# Designing a minibinder against a Bacteroidota helix-turn-helix protein

The target, a helix-turn-helix domain protein from Bacteroidota, presents helices on which oily side chains lie among charged and polar ones. A binder must cover the oily patches without stripping water from polar groups and leaving them unpaired.

Target sequence: MEKITNDASYNEVMAKIDSLMAKGSQNVSKEELEKIHALALSAQAFEQEKYIIDAPTTLTGMIEMRMFELKLKQKDLAEKLNVSNAKLSLIMNGKQRPDIAFLKAVHIQLQVDANFILEHA

Starting binder, 65 residues: MSDEELFLEALREIESVIENAPSKEEAIHMLKSLRTGFLGLGSVDLEFAVYKEVSDAIRWVEENF

Here is the predicted structure of the unmutated complex.
Amino acid sequence: MEKITNDASYNEVMAKIDSLMAKGSQNVSKEELEKIHALALSAQAFEQEKYIIDAPTTLTGMIEMRMFELKLKQKDLAEKLNVSNAKLSLIMNGKQRPDIAFLKAVHIQLQVDANFILEHA
Amino acid sequence: MSDEELFLEALREIESVIENAPSKEEAIHMLKSLRTGFLGLGSVDLEFAVYKEVSDAIRWVEENF
């Protein structure tokens, strides 16, 4: 099974899956079903790698993303993370390092992956 | 899980993505991962049904998110 390495190849794989799926569950052969599953594994691998590449690569970026998705303004975010507006501003602007309590709050309250925090804090 | 449980799980995941994704692009990525992730699970009828539901959700997000 060839590894998908670019968007064009990914799109071709998904188009093939789409064409086979369009036949309907009653009309695909066993061979075609096996092909669907093999193509899906290749697509999954690319999707996982692309997500890592395209996701925020900084703690600040991830916090901003979560702030947007939760519809929080900066004051609401400070309250949720149990810090003052001033401390939050200093951390987000790179003028103060986040402490462990802040990082735990980011993990718990914003549901940011702990491995991401450890790698990027 | 039964087919019925798997299908309900897929619907819950679609709803969760649409409600919680931080951007249109992230929602599409999460739905694409969900769509391929259910292939090979349950019966053949189930995997086709889930594929269609997630594909419809991806289109909705592209057009409306």

All structures and binding outcomes here come from computed models of the complex, not from measurements. Each round edits the incumbent, the best binder so far, and edits carry forward only when they improve on it. Target residues are labelled as such; all others are the binder's.

## Round 1

What does L39→R + D45→A do?

Prediction: Modelled affinity is about the same. Loop residue 39 trades target M21, I36 and A40 for target H37 and L41, while position 45 in helix 3 loses its hydrogen bond to target S25. The binder shifts and F48 reaches target I36, perhaps compensating.

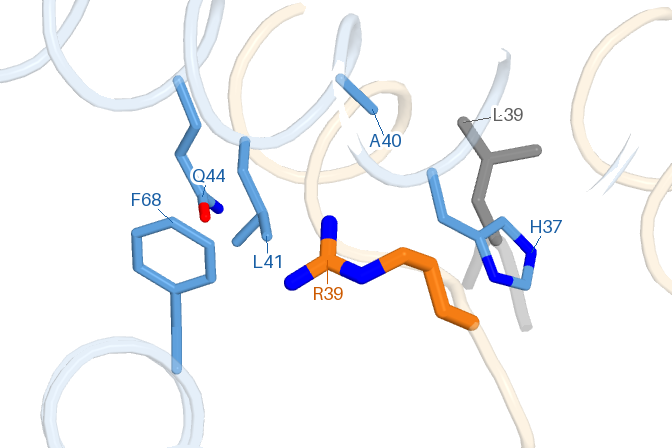
L39→R near target H37, A40 and L41, with the old binder overlaid on the new pose: old side chain gray, new orange, target residues blue. In every panel, a dashed line is a polar contact in that particular model; the text goes by what most predictions agree on, which may be fewer bonds.

## Round 2

How does N20→L fare?

Prediction: The computed effect is neutral. This helix 1 asparagine has no lasting partner, and leucine only grazes target F68.

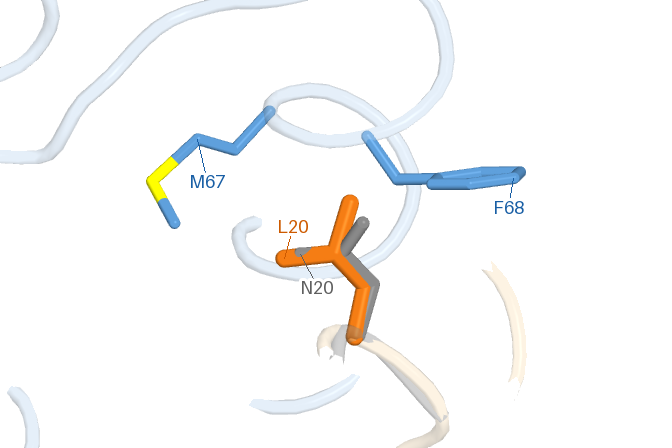
N20→L beside target M67 and F68, overlaid in the new pose.

## Round 3

What follows from V44→M + F48→K?

Prediction: The variant is predicted to bind worse, and its placement is uncertain. In the incumbent's helix 3, V44 meets target S25 and L33, and F48 covers target M21, G24, S25 and V28. Lysine probably suits this uncharged patch poorly, though methionine may contribute.

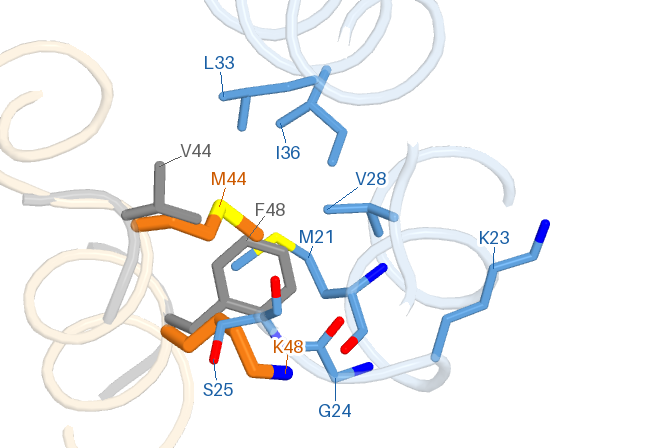
V44→M + F48→K on the earlier pose, near target M21, S25, V28 and L33.

## Round 4

What does K32→Q change?

Prediction: Expected affinity holds level. Either side chain in helix 2 only brushes target Y10 and E47, so the charge seems to matter little here.

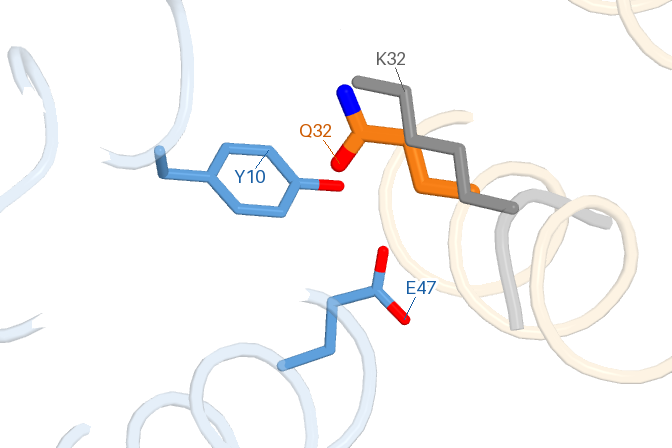
K32→Q beside target Y10 and E47.

## Round 5

How does P22→K + E47→H compare?

Prediction: The predicted effect is negative, with no reliable docking. Beforehand, loop residue P22 skims target E69, and binder E47 in helix 3 hydrogen-bonds to target H37. Neither edit can be singled out.

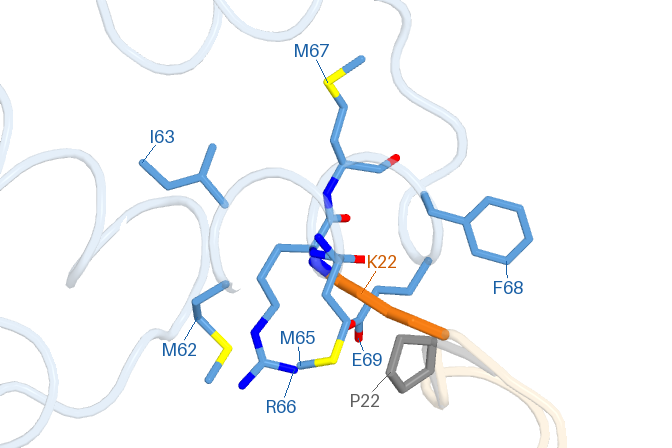
P22→K on the earlier pose, near target M67, F68 and E69.

## Round 6

What happens with S33→M?

Prediction: Predicted affinity is higher, and this becomes the incumbent. Serine in helix 2 hardly reaches target E47, whereas methionine lies against target E47 and Y51. Its long, flexible, nonpolar chain plausibly covers ring and side-chain carbons that serine leaves exposed.

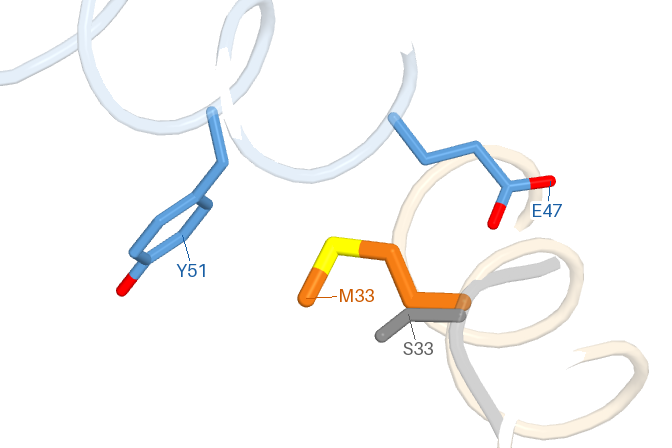
S33→M beside target E47 and Y51.

## Round 7

What does V44→I + F48→I do?

Prediction: It comes out behind in the prediction. Position 44 keeps its partners, but I48 misses target V28. The binder shifts, and L39 leaves target M21 and I36. Branched isoleucine probably cannot span the surface that a flat ring covers, although the edits are not separated.

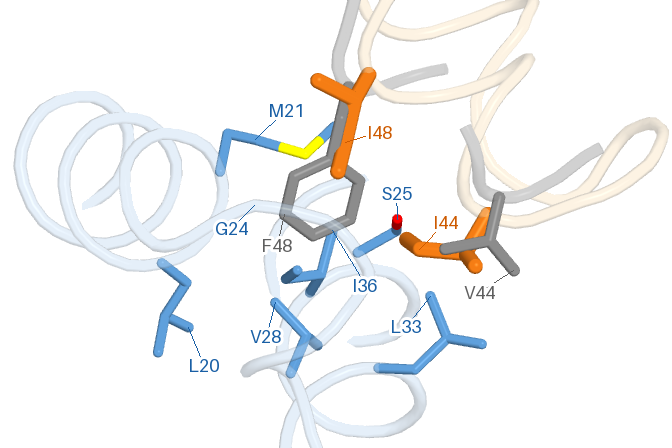
V44→I + F48→I near target M21, S25, V28 and L33.

## Round 8

How does T36→S + F48→I fare?

Prediction: Predicted affinity is far lower. The pose moves and I48 again misses target V28. In helix 2, S36 preserves the hydrogen bonds to target Q44 and E47 but loses packing against target M14 and E47, suggesting a role for threonine's methyl group.

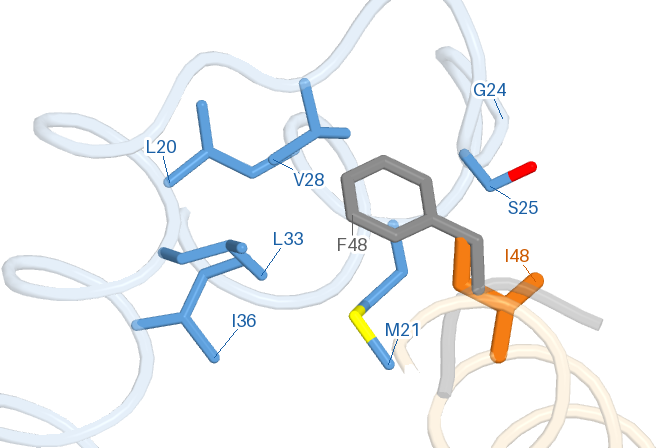
F48→I near target M21, G24, S25 and V28.

## Round 9

What follows from E26→Q + E47→Q?

Prediction: The pair is predicted to bind better and carries forward. Position 26 in helix 2, unengaged in the incumbent, now lightly meets target Y51 and D54. Q47 retains the hydrogen bond to target H37. Elsewhere H29 bonds to target D54 and M30 meets target F68, while L39 leaves target M21. Removing an acid near target D54 may ease repulsion, but the credit is shared.

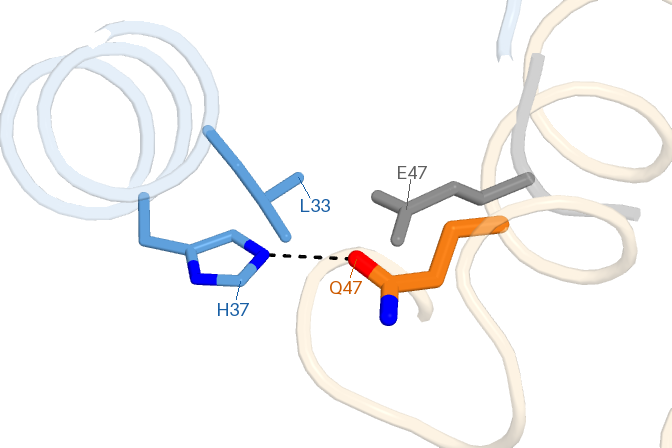
Binder E47→Q beside target L33 and H37.

## Round 10

What happens with F48→I + Y51→I?

Prediction: The predicted effect is strongly negative, and no trustworthy pose emerges. In the incumbent's helix 3, binder Y51 rests on target M14, I17 and M21 and hydrogen-bonds to target D18. Isoleucines remain oily but supply neither broad rings nor that hydroxyl, a likely cause.

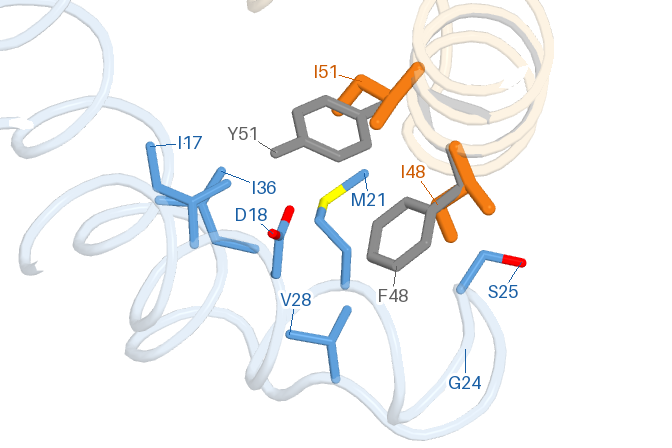
F48→I + Y51→I on the earlier pose, near target I17, D18, M21 and V28.

## Round 11

How does R35→D compare?

Prediction: It falls far behind in the prediction. Arginine in helix 2 only skims target Y10 and M14, so losing that touch explains little. The damage may be indirect: H29 loses its bond to target D54, T36 its packing against target E47, and binder Y51 its contact with target M14. Aspartate also reverses the charge and generally suits helices poorly.

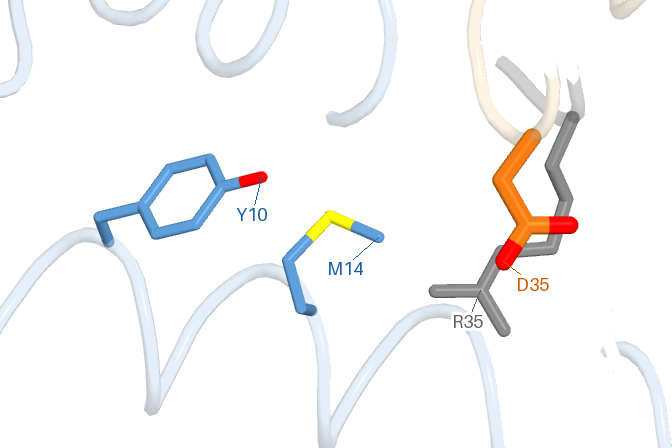
R35→D beside target Y10 and M14.

## Round 12

What does A21→S + F48→Y change?

Prediction: Predicted affinity is lower. Loop position 21 stays out of contact. Y48 keeps the ring's partners and adds a hydrogen bond to the backbone of target L20, but H29 loses its bond to target D54 and binder Y51 leaves target M14. The new bond may not repay those losses, or serine may carry its own cost.

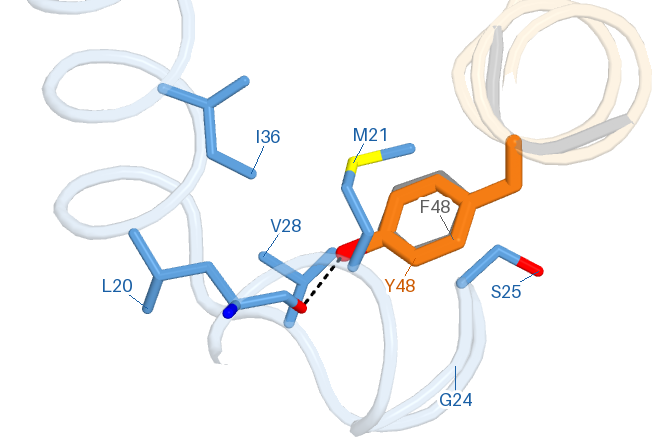
F48→Y near target L20, M21 and V28, overlaid in the new pose.

## Round 13

How does T36→I + Y51→N fare?

Prediction: The variant is predicted to bind far worse and cannot be placed reliably. Isoleucine lacks a hydroxyl to offer target E47, and asparagine lacks the ring that covers target M14, I17 and M21. Either loss could matter.

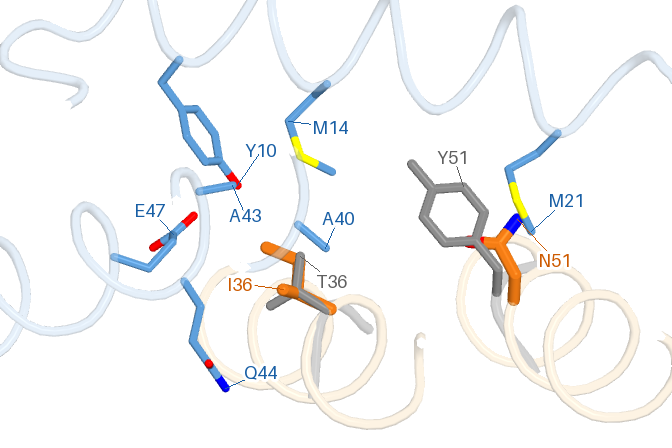
T36→I + Y51→N near target M14, M21, Q44 and E47.

## Round 14

What follows from M33→S + T36→S?

Prediction: Modelled affinity is much lower. S33 gives up methionine's close fit against target E47, Q48 and Y51. S36 still hydrogen-bonds to target E47 but loses its backbone bond to target Q44 and its packing against target M14 and E47. The serines probably leave too much space unfilled.

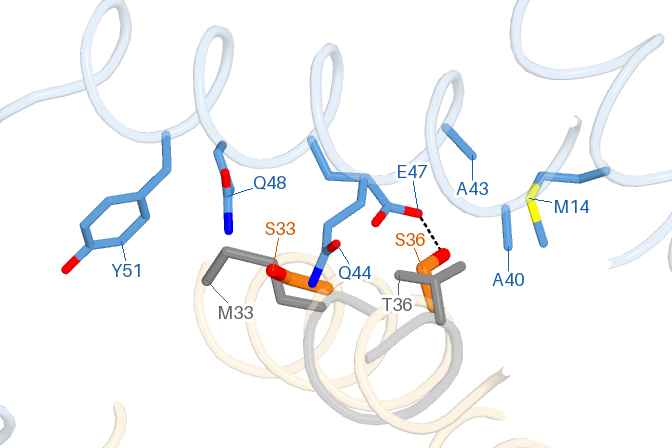
M33→S + T36→S near target M14, Q44, E47 and Y51.

## Round 15

What does M30→Q + F65→M do?

Prediction: The predicted effect is positive, giving a new incumbent. Q30 in helix 2 keeps contact with target Y51 and F68, and terminal position 65 stays unengaged, so local contacts do not explain the gain. A subtle reseating might: R12 meets target K73, P22 meets target P56, and Q26 bonds to the backbone of target Y51. Meanwhile T36 leaves target M14 and L39 leaves target A40.

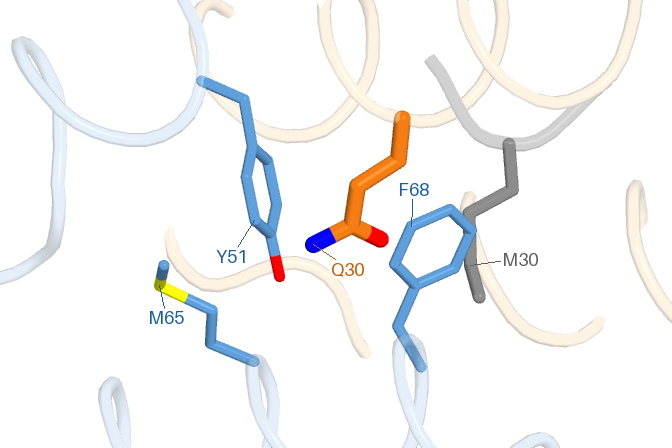
M30→Q beside target Y51, M65 and F68.

## Round 16

What happens with E13→D + R35→W?

Prediction: The pair comes out far behind in the prediction. Position 13 in helix 1 switches its salt bridge from target K71 to target K73. Tryptophan reaches target I17, I36 and A40, but R12 leaves target K73 and P22 leaves target P56 and G61. Accommodating the bulky ring may disturb distant contacts.

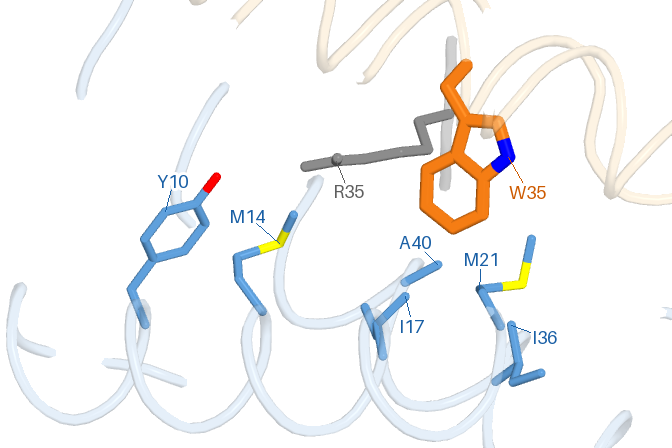
R35→W near target I17, I36 and A40.

## Round 17

How does P22→A compare?

Prediction: It is predicted to bind worse. Proline nestles against target P56 and G61, whereas alanine meets target E64. R12 leaves target K73, and Q26 loses its bond to the backbone of target Y51. Proline's rigid ring may hold the loop in a shape that supports these contacts.

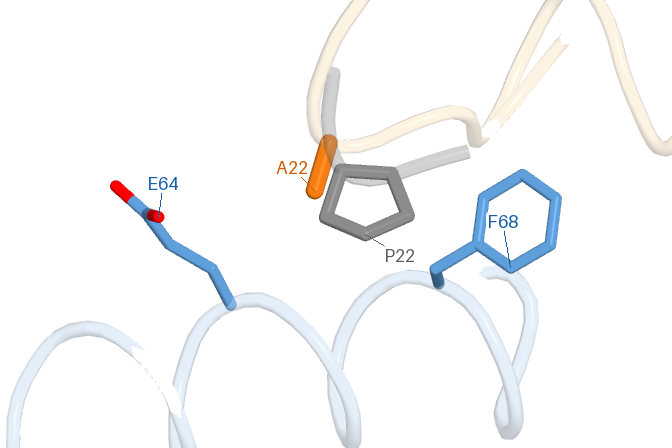
P22→A near target E64 and F68, overlaid in the new pose.

## Round 18

What does V44→Y change?

Prediction: Computed affinity is essentially unchanged. Tyrosine keeps target L33 but loses target S25, while the backbone of G40 gains a hydrogen bond to target H37. These changes may cancel.

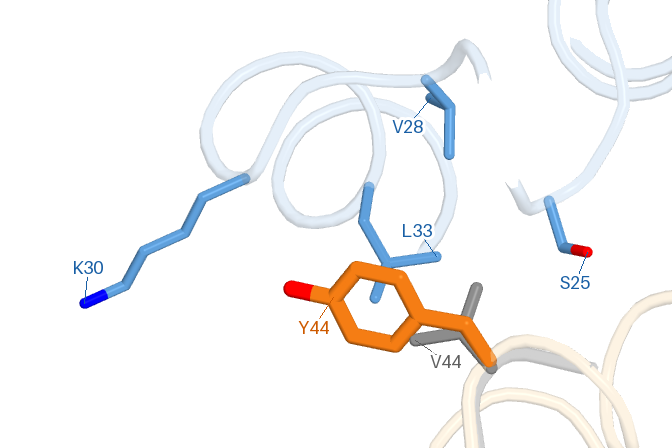
V44→Y near target S25, V28 and L33.

## Round 19

How does M33→R + D45→L fare?

Prediction: Predicted affinity is far lower. Arginine retains target E47 and Y51 but misses target F68, and leucine cannot hydrogen-bond to target S25 through its side chain. R12 and P22 also lose their packing. Since removing D45 is tolerated in round 1, arginine is the likelier cause, though neither round isolates an edit.

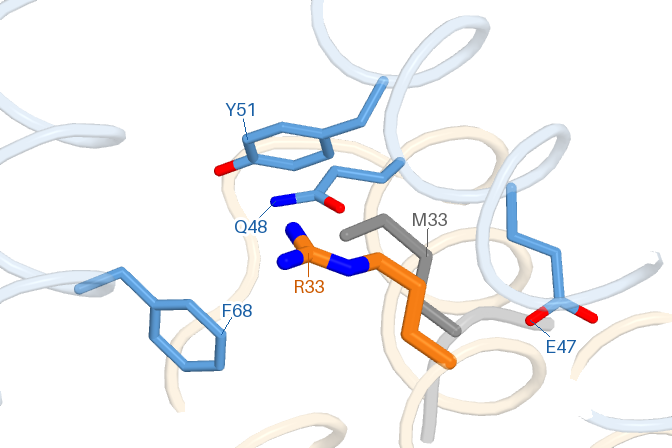
M33→R near target E47, Y51 and F68.

## The resulting design

The best design, from round 15, carries E26→Q + M30→Q + S33→M + E47→Q + F65→M. It is predicted to bind far better than the start, with a confidently modelled interface.

Final sequence: MSDEELFLEALREIESVIENAPSKEQAIHQLKMLRTGFLGLGSVDLQFAVYKEVSDAIRWVEENM

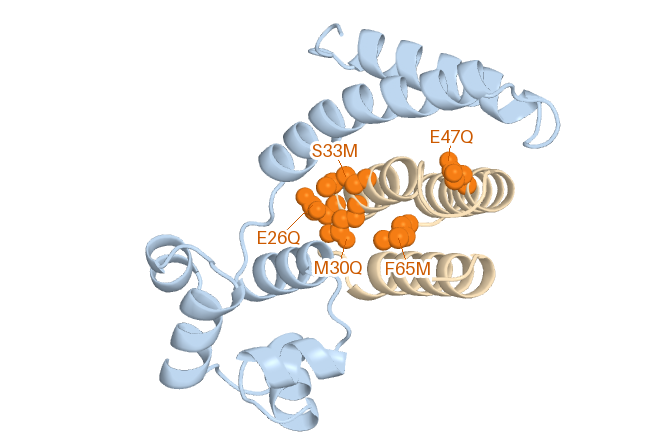
The final complex, with the target pale blue, the binder pale orange and side chains that differ from the start as orange spheres.

## What this target wants

The predictions favor aromatic rings on helix 3: phenylalanine at 48 across target M21 to V28, and tyrosine at 51 to cover target M14, I17 and M21 while bonding to target D18. On helix 2 they favor threonine at 36, combining packing with hydrogen bonds at target Q44 and E47, and methionine at 33 against target E47, Y51 and F68. That methionine is the only gain traced to a single edit.

Around this core, they favor keeping P22 and R35, with neutral glutamines at 26, 30 and 47, although those arrive in paired edits. Positions 20, 32 and 44 tolerate the single substitutions tried.

The models argue against acid at 35 and against variants that replace the rings, shrink 36, put charge at 33 or put tryptophan at 35, mostly on evidence from paired edits. They favor preserving the whole interface over adding a local contact at its expense.